# Designing a minibinder for an SprT-like protein

The binder covers a largely helical surface on an SprT-like family protein from the FCB group of bacteria, where aromatic and aliphatic side chains lie among charged ones. All structures and binding outcomes here are computed, with no experiment behind them.

Target sequence, possibly a single domain: MNIPSAEYFEVFLDKIYHCKKPFEVKVRDRMPKTRMGSYSPSFYRINIYSKWIVACPLEEIAIHEYAHHIHWTEHEGHRRKGDDRMHGKNFWRIYSALMSNAIRLGLYNDNLIEDIVTK

Starting binder, with 63 residues and three helices: EQTLEEFLSGENAQIAEKVEDFVEDYYKKSGGDDDSEPDFFELHPIVTKAIKMLLKKLKKKKQ

In silico complex, binder last:
Amino acid sequence: MNIPSAEYFEVFLDKIYHCKKPFEVKVRDRMPKTRMGSYSPSFYRINIYSKWIVACPLEEIAIHEYAHHIHWTEHEGHRRKGDDRMHGKNFWRIYSALMSNAIRLGLYNDNLIEDIVTK
Amino acid sequence: EQTLEEFLSGENAQIAEKVEDFVEDYYKKSGGDDDSEPDFFELHPIVTKAIKMLLKKLKKKKQ
């Protein structure tokens, strides 16, 4: 049981930053070649492609797509130009803050380095 | 309650500035277009590690 539910991710993301606009998470049992997740602005929907767990923590994918939601709904991301282009300056500001807070709150677990050192 | 502007300020702003430098350097070395999807295998682990290091550094200074 290593694939969390959509509700887990919804609670997880809300703990990091409470977005003013609602969103939903879908966990899809797929591994598309070109992306690990996606964000559908028309539906405020975050898609996590769960088979990518072999290459990336799913929480990291969730935070990436949540940054798109926050950018789209709270910071002019719908303009899609300049600093507000899809992966522009303002996306990375939001993503960085989300990851920082997730780590600060102990919600993102990465213990690879400590495990390697102790063995 | 917490506004986005407040969330993006303080320590988060300091870390974001360094992350922006990292991402800019990554695209410069790869020759890629920043309109493309980022490479989760390469870019995201580097950004995550940088954020962790910066948070530890700031924590030591603040006590």

Each trial makes mutations in the best design so far and is compared with it.

## Trial 1

What do the loop mutation D35F and the helix 3 mutation L43E do together?

Result: Predicted affinity falls. Leucine rests against target W92, whereas glutamate only grazes it and H87, and F35 finds no lasting partner. Losing nonpolar contact with the tryptophan may be costly, though either mutation could be responsible.

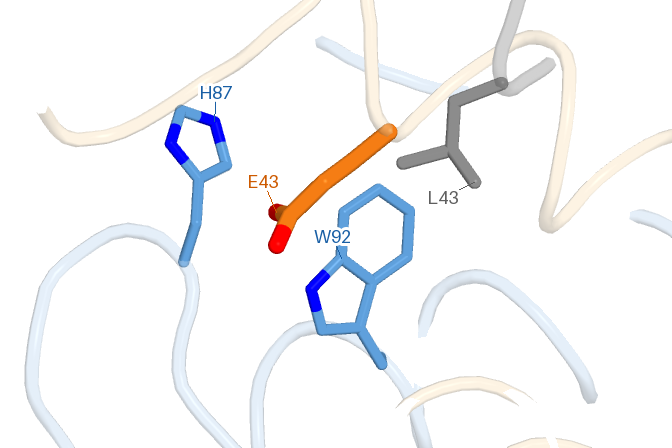
L43E near target H87 and W92, with the old side chain gray, the new one orange and target residues blue. Throughout, dashed lines are the polar contacts of just the one model drawn; a bond that most other predictions lack is treated as absent in the text.

## Trial 2

How does F7Y, in helix 1, fare?

Result: Predicted affinity holds steady. The ring still sits against target Y17, A97, L98 and N101, and tyrosine adds hydrogen bonds to N101 and the I16 backbone. Binder Q2 and L4 lose their backbone hydrogen bonds, perhaps offsetting that gain.

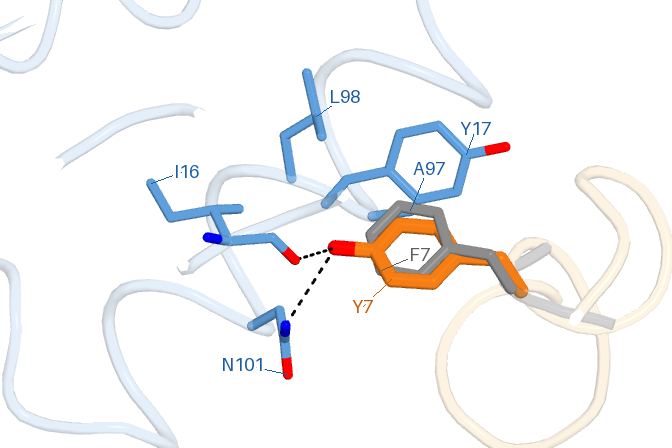
F7Y with target I16, Y17, A97, L98 and N101.

## Trial 3

What follows from I15Y, in helix 2?

Result: It is predicted to diminish binding sharply. Isoleucine only brushes target S100 and R104, while tyrosine presses against S100. The binder shifts, and its N12 loses a hydrogen bond to target R104, suggesting that the ring displaces the helix.

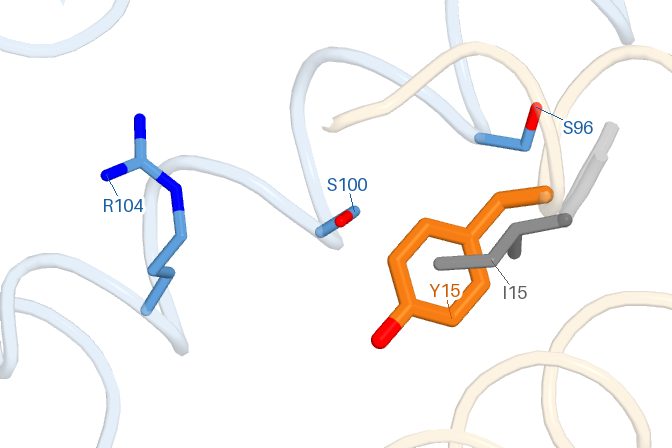
I15Y beside target S96, S100 and R104.

## Trial 4

What happens with E37N in the loop and T48M in helix 3?

Result: Predicted binding barely changes. Position 37 stays peripheral. Methionine gives up threonine's hydrogen bond to target E60 but extends its contact beyond M99 and Y108 to I103 and I113, possibly an even trade.

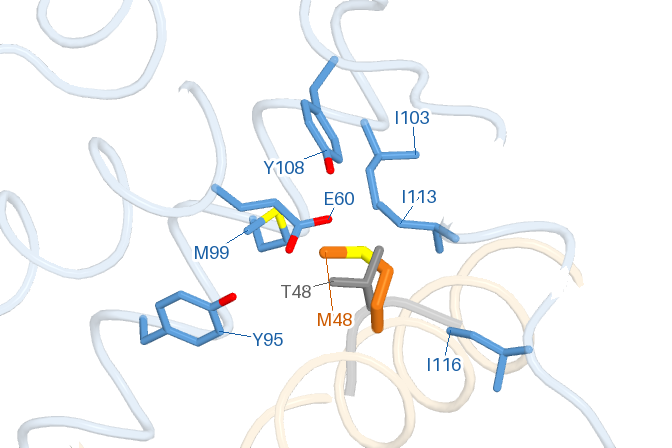
T48M with target E60, Y95, M99, I103, Y108 and I113.

## Trial 5

How do P45I and I51L, both in helix 3, compare?

Result: Predicted affinity is about the same. Neither residue at 45 engages the target consistently. L51 keeps target S96 and M99 but loses S100, while binder K52 gains a salt bridge to target E60. Leucine seems tolerable in this pairing.

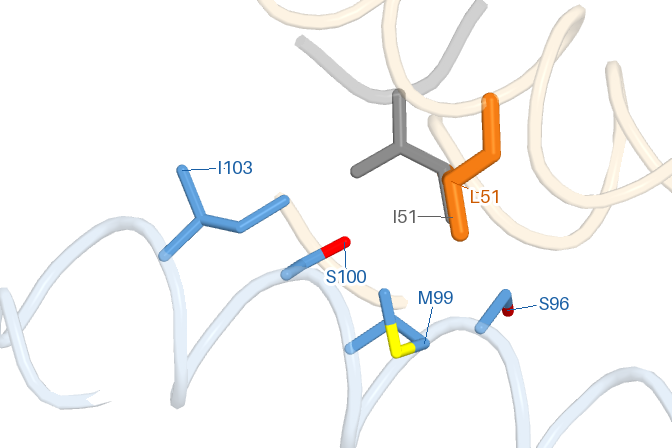
I51L with target S96, M99, S100 and I103.

## Trial 6

What comes of T3M near the N-terminus with H44D in helix 3?

Result: Predicted affinity falls steeply, and the binder can no longer be placed reliably. T3 is marginal, but H44 lies against target H64 and Y95 and hydrogen-bonds to both. Burying a negative charge near target E60 is a plausible cause, although H44D is not tested alone.

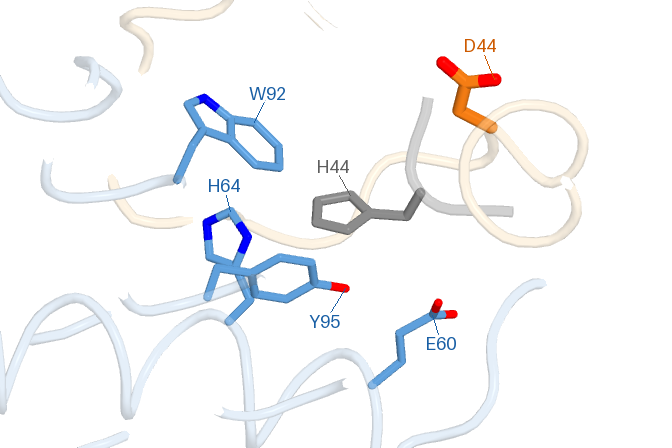
H44D, overlaid on the earlier design's pose, with target E60, H64, W92 and Y95.

## Trial 7

What is the effect of N12Q, in helix 2?

Result: The mutation is predicted to diminish binding. Glutamine keeps contact with target A97 and reaches S100, but loses asparagine's hydrogen bond to R104. The longer side chain probably misplaces the amide.

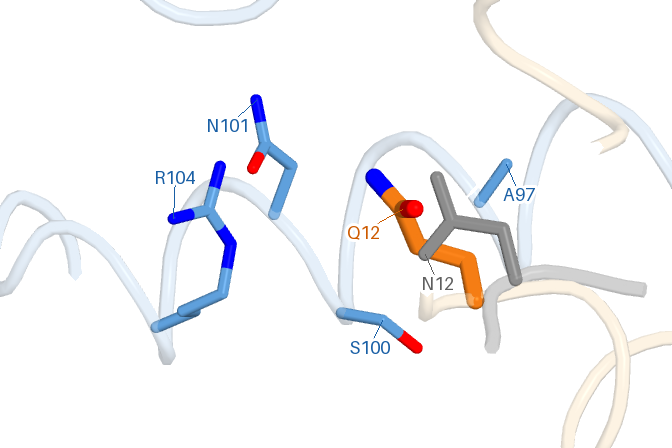
N12Q with target A97, S100, N101 and R104.

## Trial 8

How does I15L in helix 2 perform alongside S36M in the loop?

Result: Predicted affinity drops. Position 36 remains unengaged. L15 meets target S96, while binder E11 loses its salt bridge to target R104. As in trial 3, closer contact at 15 accompanies a lost link to R104, though S36M may contribute here.

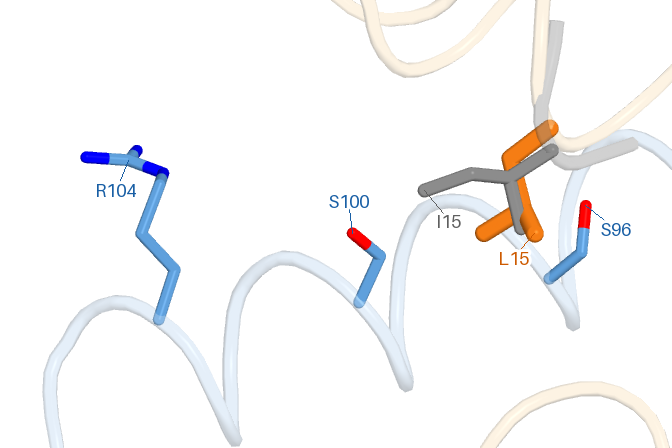
I15L beside target S96, S100 and R104.

## Trial 9

What do P38N in the loop and K52Y in helix 3 bring?

Result: They leave predicted binding essentially unchanged. N38 loses proline's contact with target H87. Y52 keeps target I103 and trades the D110 salt bridge for contact with I113, so that bridge appears replaceable.

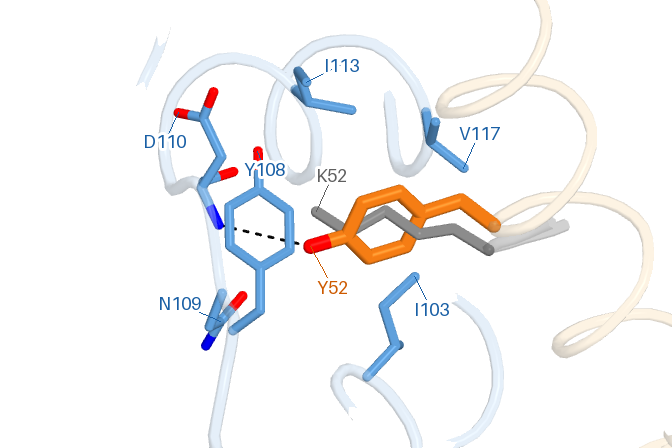
K52Y with target I103, Y108, N109, D110, I113 and V117.

## Trial 10

What does L4I do in helix 1?

Result: Predicted affinity stays level. Isoleucine preserves the backbone hydrogen bond to target Y17 and contact with Y17 and H75. It loses target I70 and E74, which seem to matter little.

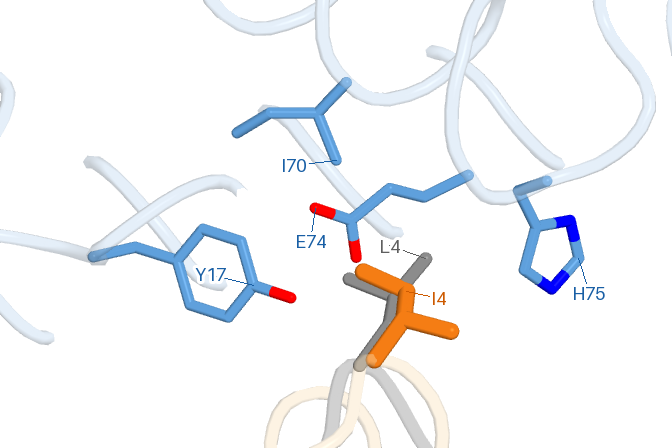
L4I with target Y17, I70, E74 and H75.

## Trial 11

How does the loop respond to D34S?

Result: No appreciable change in binding is predicted. Aspartate's salt bridge to target R85 becomes a hydrogen bond from serine, suggesting that a neutral polar partner is enough.

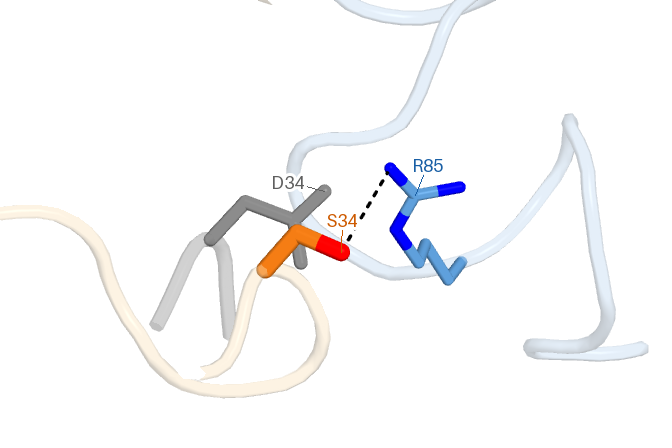
D34S beside target R85.

## Trial 12

What is the effect of H44L, in helix 3?

Result: It is predicted to boost binding, and this becomes the best design so far. Leucine gives up histidine's hydrogen bonds to target H64 and Y95, yet stays against both rings and adds W92. Binder K52 also loses its salt bridge to target D110. Nonpolar fit apparently counts for more in this aromatic pocket, consistent with the aspartate outcome in trial 6.

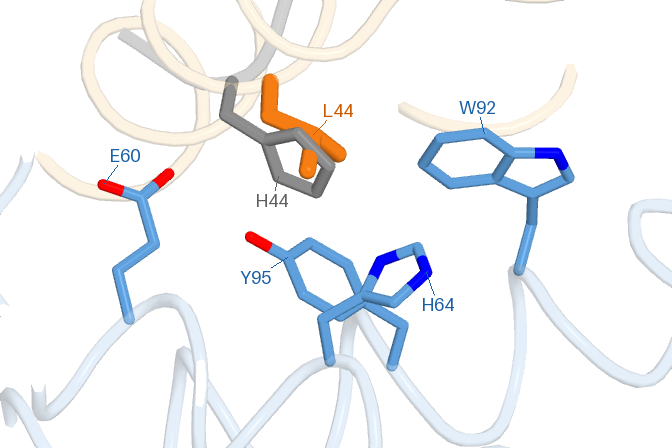
H44L with target E60, H64, W92 and Y95.

## Trial 13

With L44 carried forward, what do E20Q in helix 2 and L55A in helix 3 do?

Result: Predicted affinity falls. Q20 still touches target K89, and A55 still meets S100 and I103, but binder T48 loses its hydrogen bond to target E60, and binder I51 loses target S100. Alanine's smaller surface may loosen helix 3, though the two mutations are not separated.

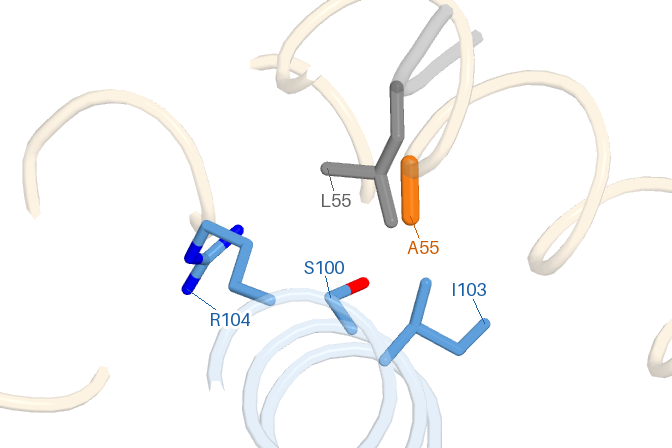
L55A with target S100, I103 and R104.

## Trial 14

How does I51M, in helix 3, fare?

Result: A large fall in affinity is predicted. Methionine touches target S96, M99 and S100 just as isoleucine does, although binder T48 loses its hydrogen bond to target E60. The contacts do not explain so large a drop. Given leucine's showing in trial 5, the site may prefer a compact, branched side chain.

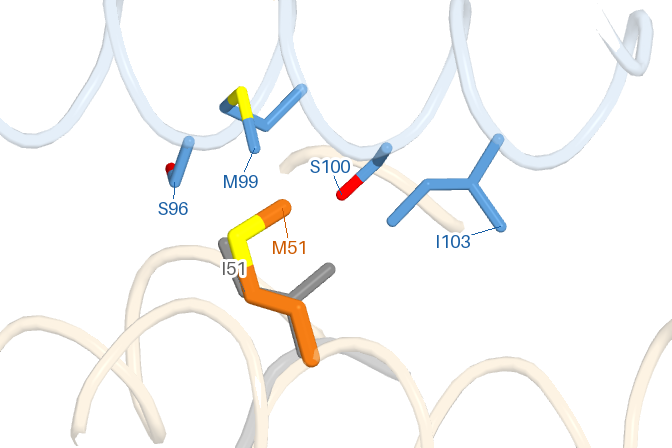
I51M with target S96, M99, S100 and I103.

## Trial 15

What follows from L43F, in helix 3?

Result: This is predicted to diminish binding. Both side chains lie against target W92, so the contacts offer no explanation. Together with trial 1, the outcome hints that leucine's shape matters as well as its nonpolar character.

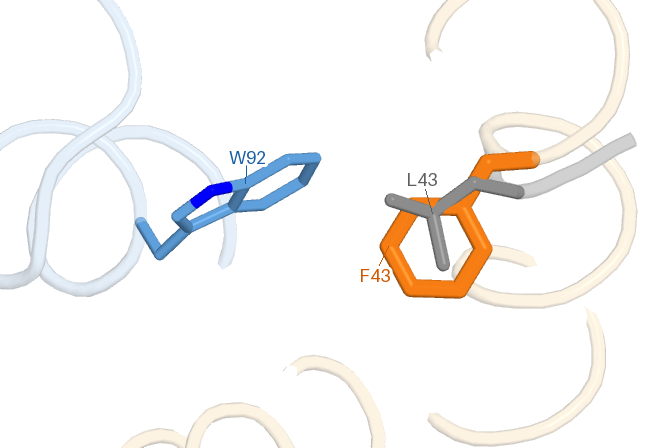
L43F beside target W92.

## Trial 16

What happens when E20N in helix 2 joins P45R in helix 3?

Result: Predicted affinity rises, and both mutations are kept. N20 retains contact with target K89 and adds a hydrogen bond to its backbone, which Q20 does not make in trial 13. Proline only skims target E60, whereas R45 hydrogen-bonds to the target's A55 backbone. Binder V19 and L55 also gain contact with target W92 and R104, respectively. Either mutation, or both, could supply the gain.

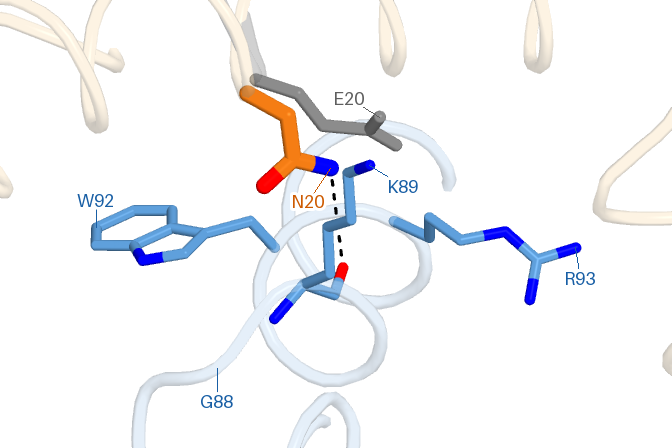
E20N with target G88, K89, W92 and R93.

## The final design

The best design overall carries E20N, H44L and P45R. It is predicted to bind far more strongly than the starting binder, with a confidently modelled interface.

Final sequence: EQTLEEFLSGENAQIAEKVNDFVEDYYKKSGGDDDSEPDFFELLRIVTKAIKMLLKKLKKKKQ

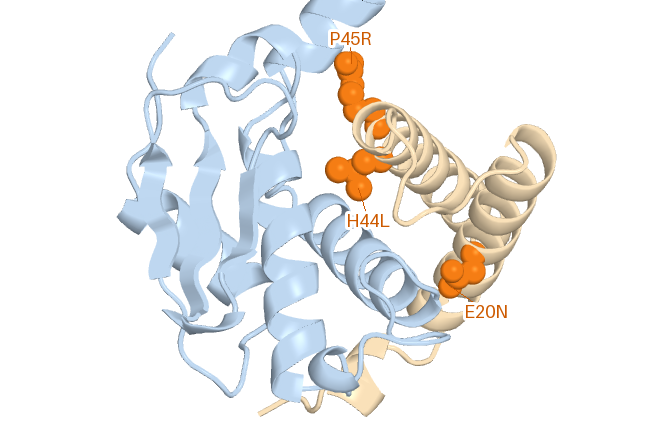
The final complex, with the target pale blue, the binder pale orange and the mutated side chains as orange spheres.

## What this target wants

The predictions favor a nonpolar core against the target's H64, W92, Y95 and M99, supplied by binder F40, L43, L44, V47 and I51. Leucine does best among the residues tried at 43 and 44, and a branched aliphatic side chain suits 51. Binder L55 extends this surface to target I103, while helix 1 meets target Y17 with leucine or isoleucine at 4 and phenylalanine or tyrosine at 7.

Around that core, the predictions favor well-placed polar groups: binder E11 and N12 facing target R104, and N20 with R45, as a pair, reaching the target's backbone. Binder positions 34, 48 and 52 appear more forgiving.

On the same computed evidence, the binder should avoid glutamine at 12, tyrosine at 15, phenylalanine at 43 and methionine at 51. Acidic residues at 43 or 44, leucine at 15 and alanine at 55 also look unfavorable, though each is seen only alongside another mutation.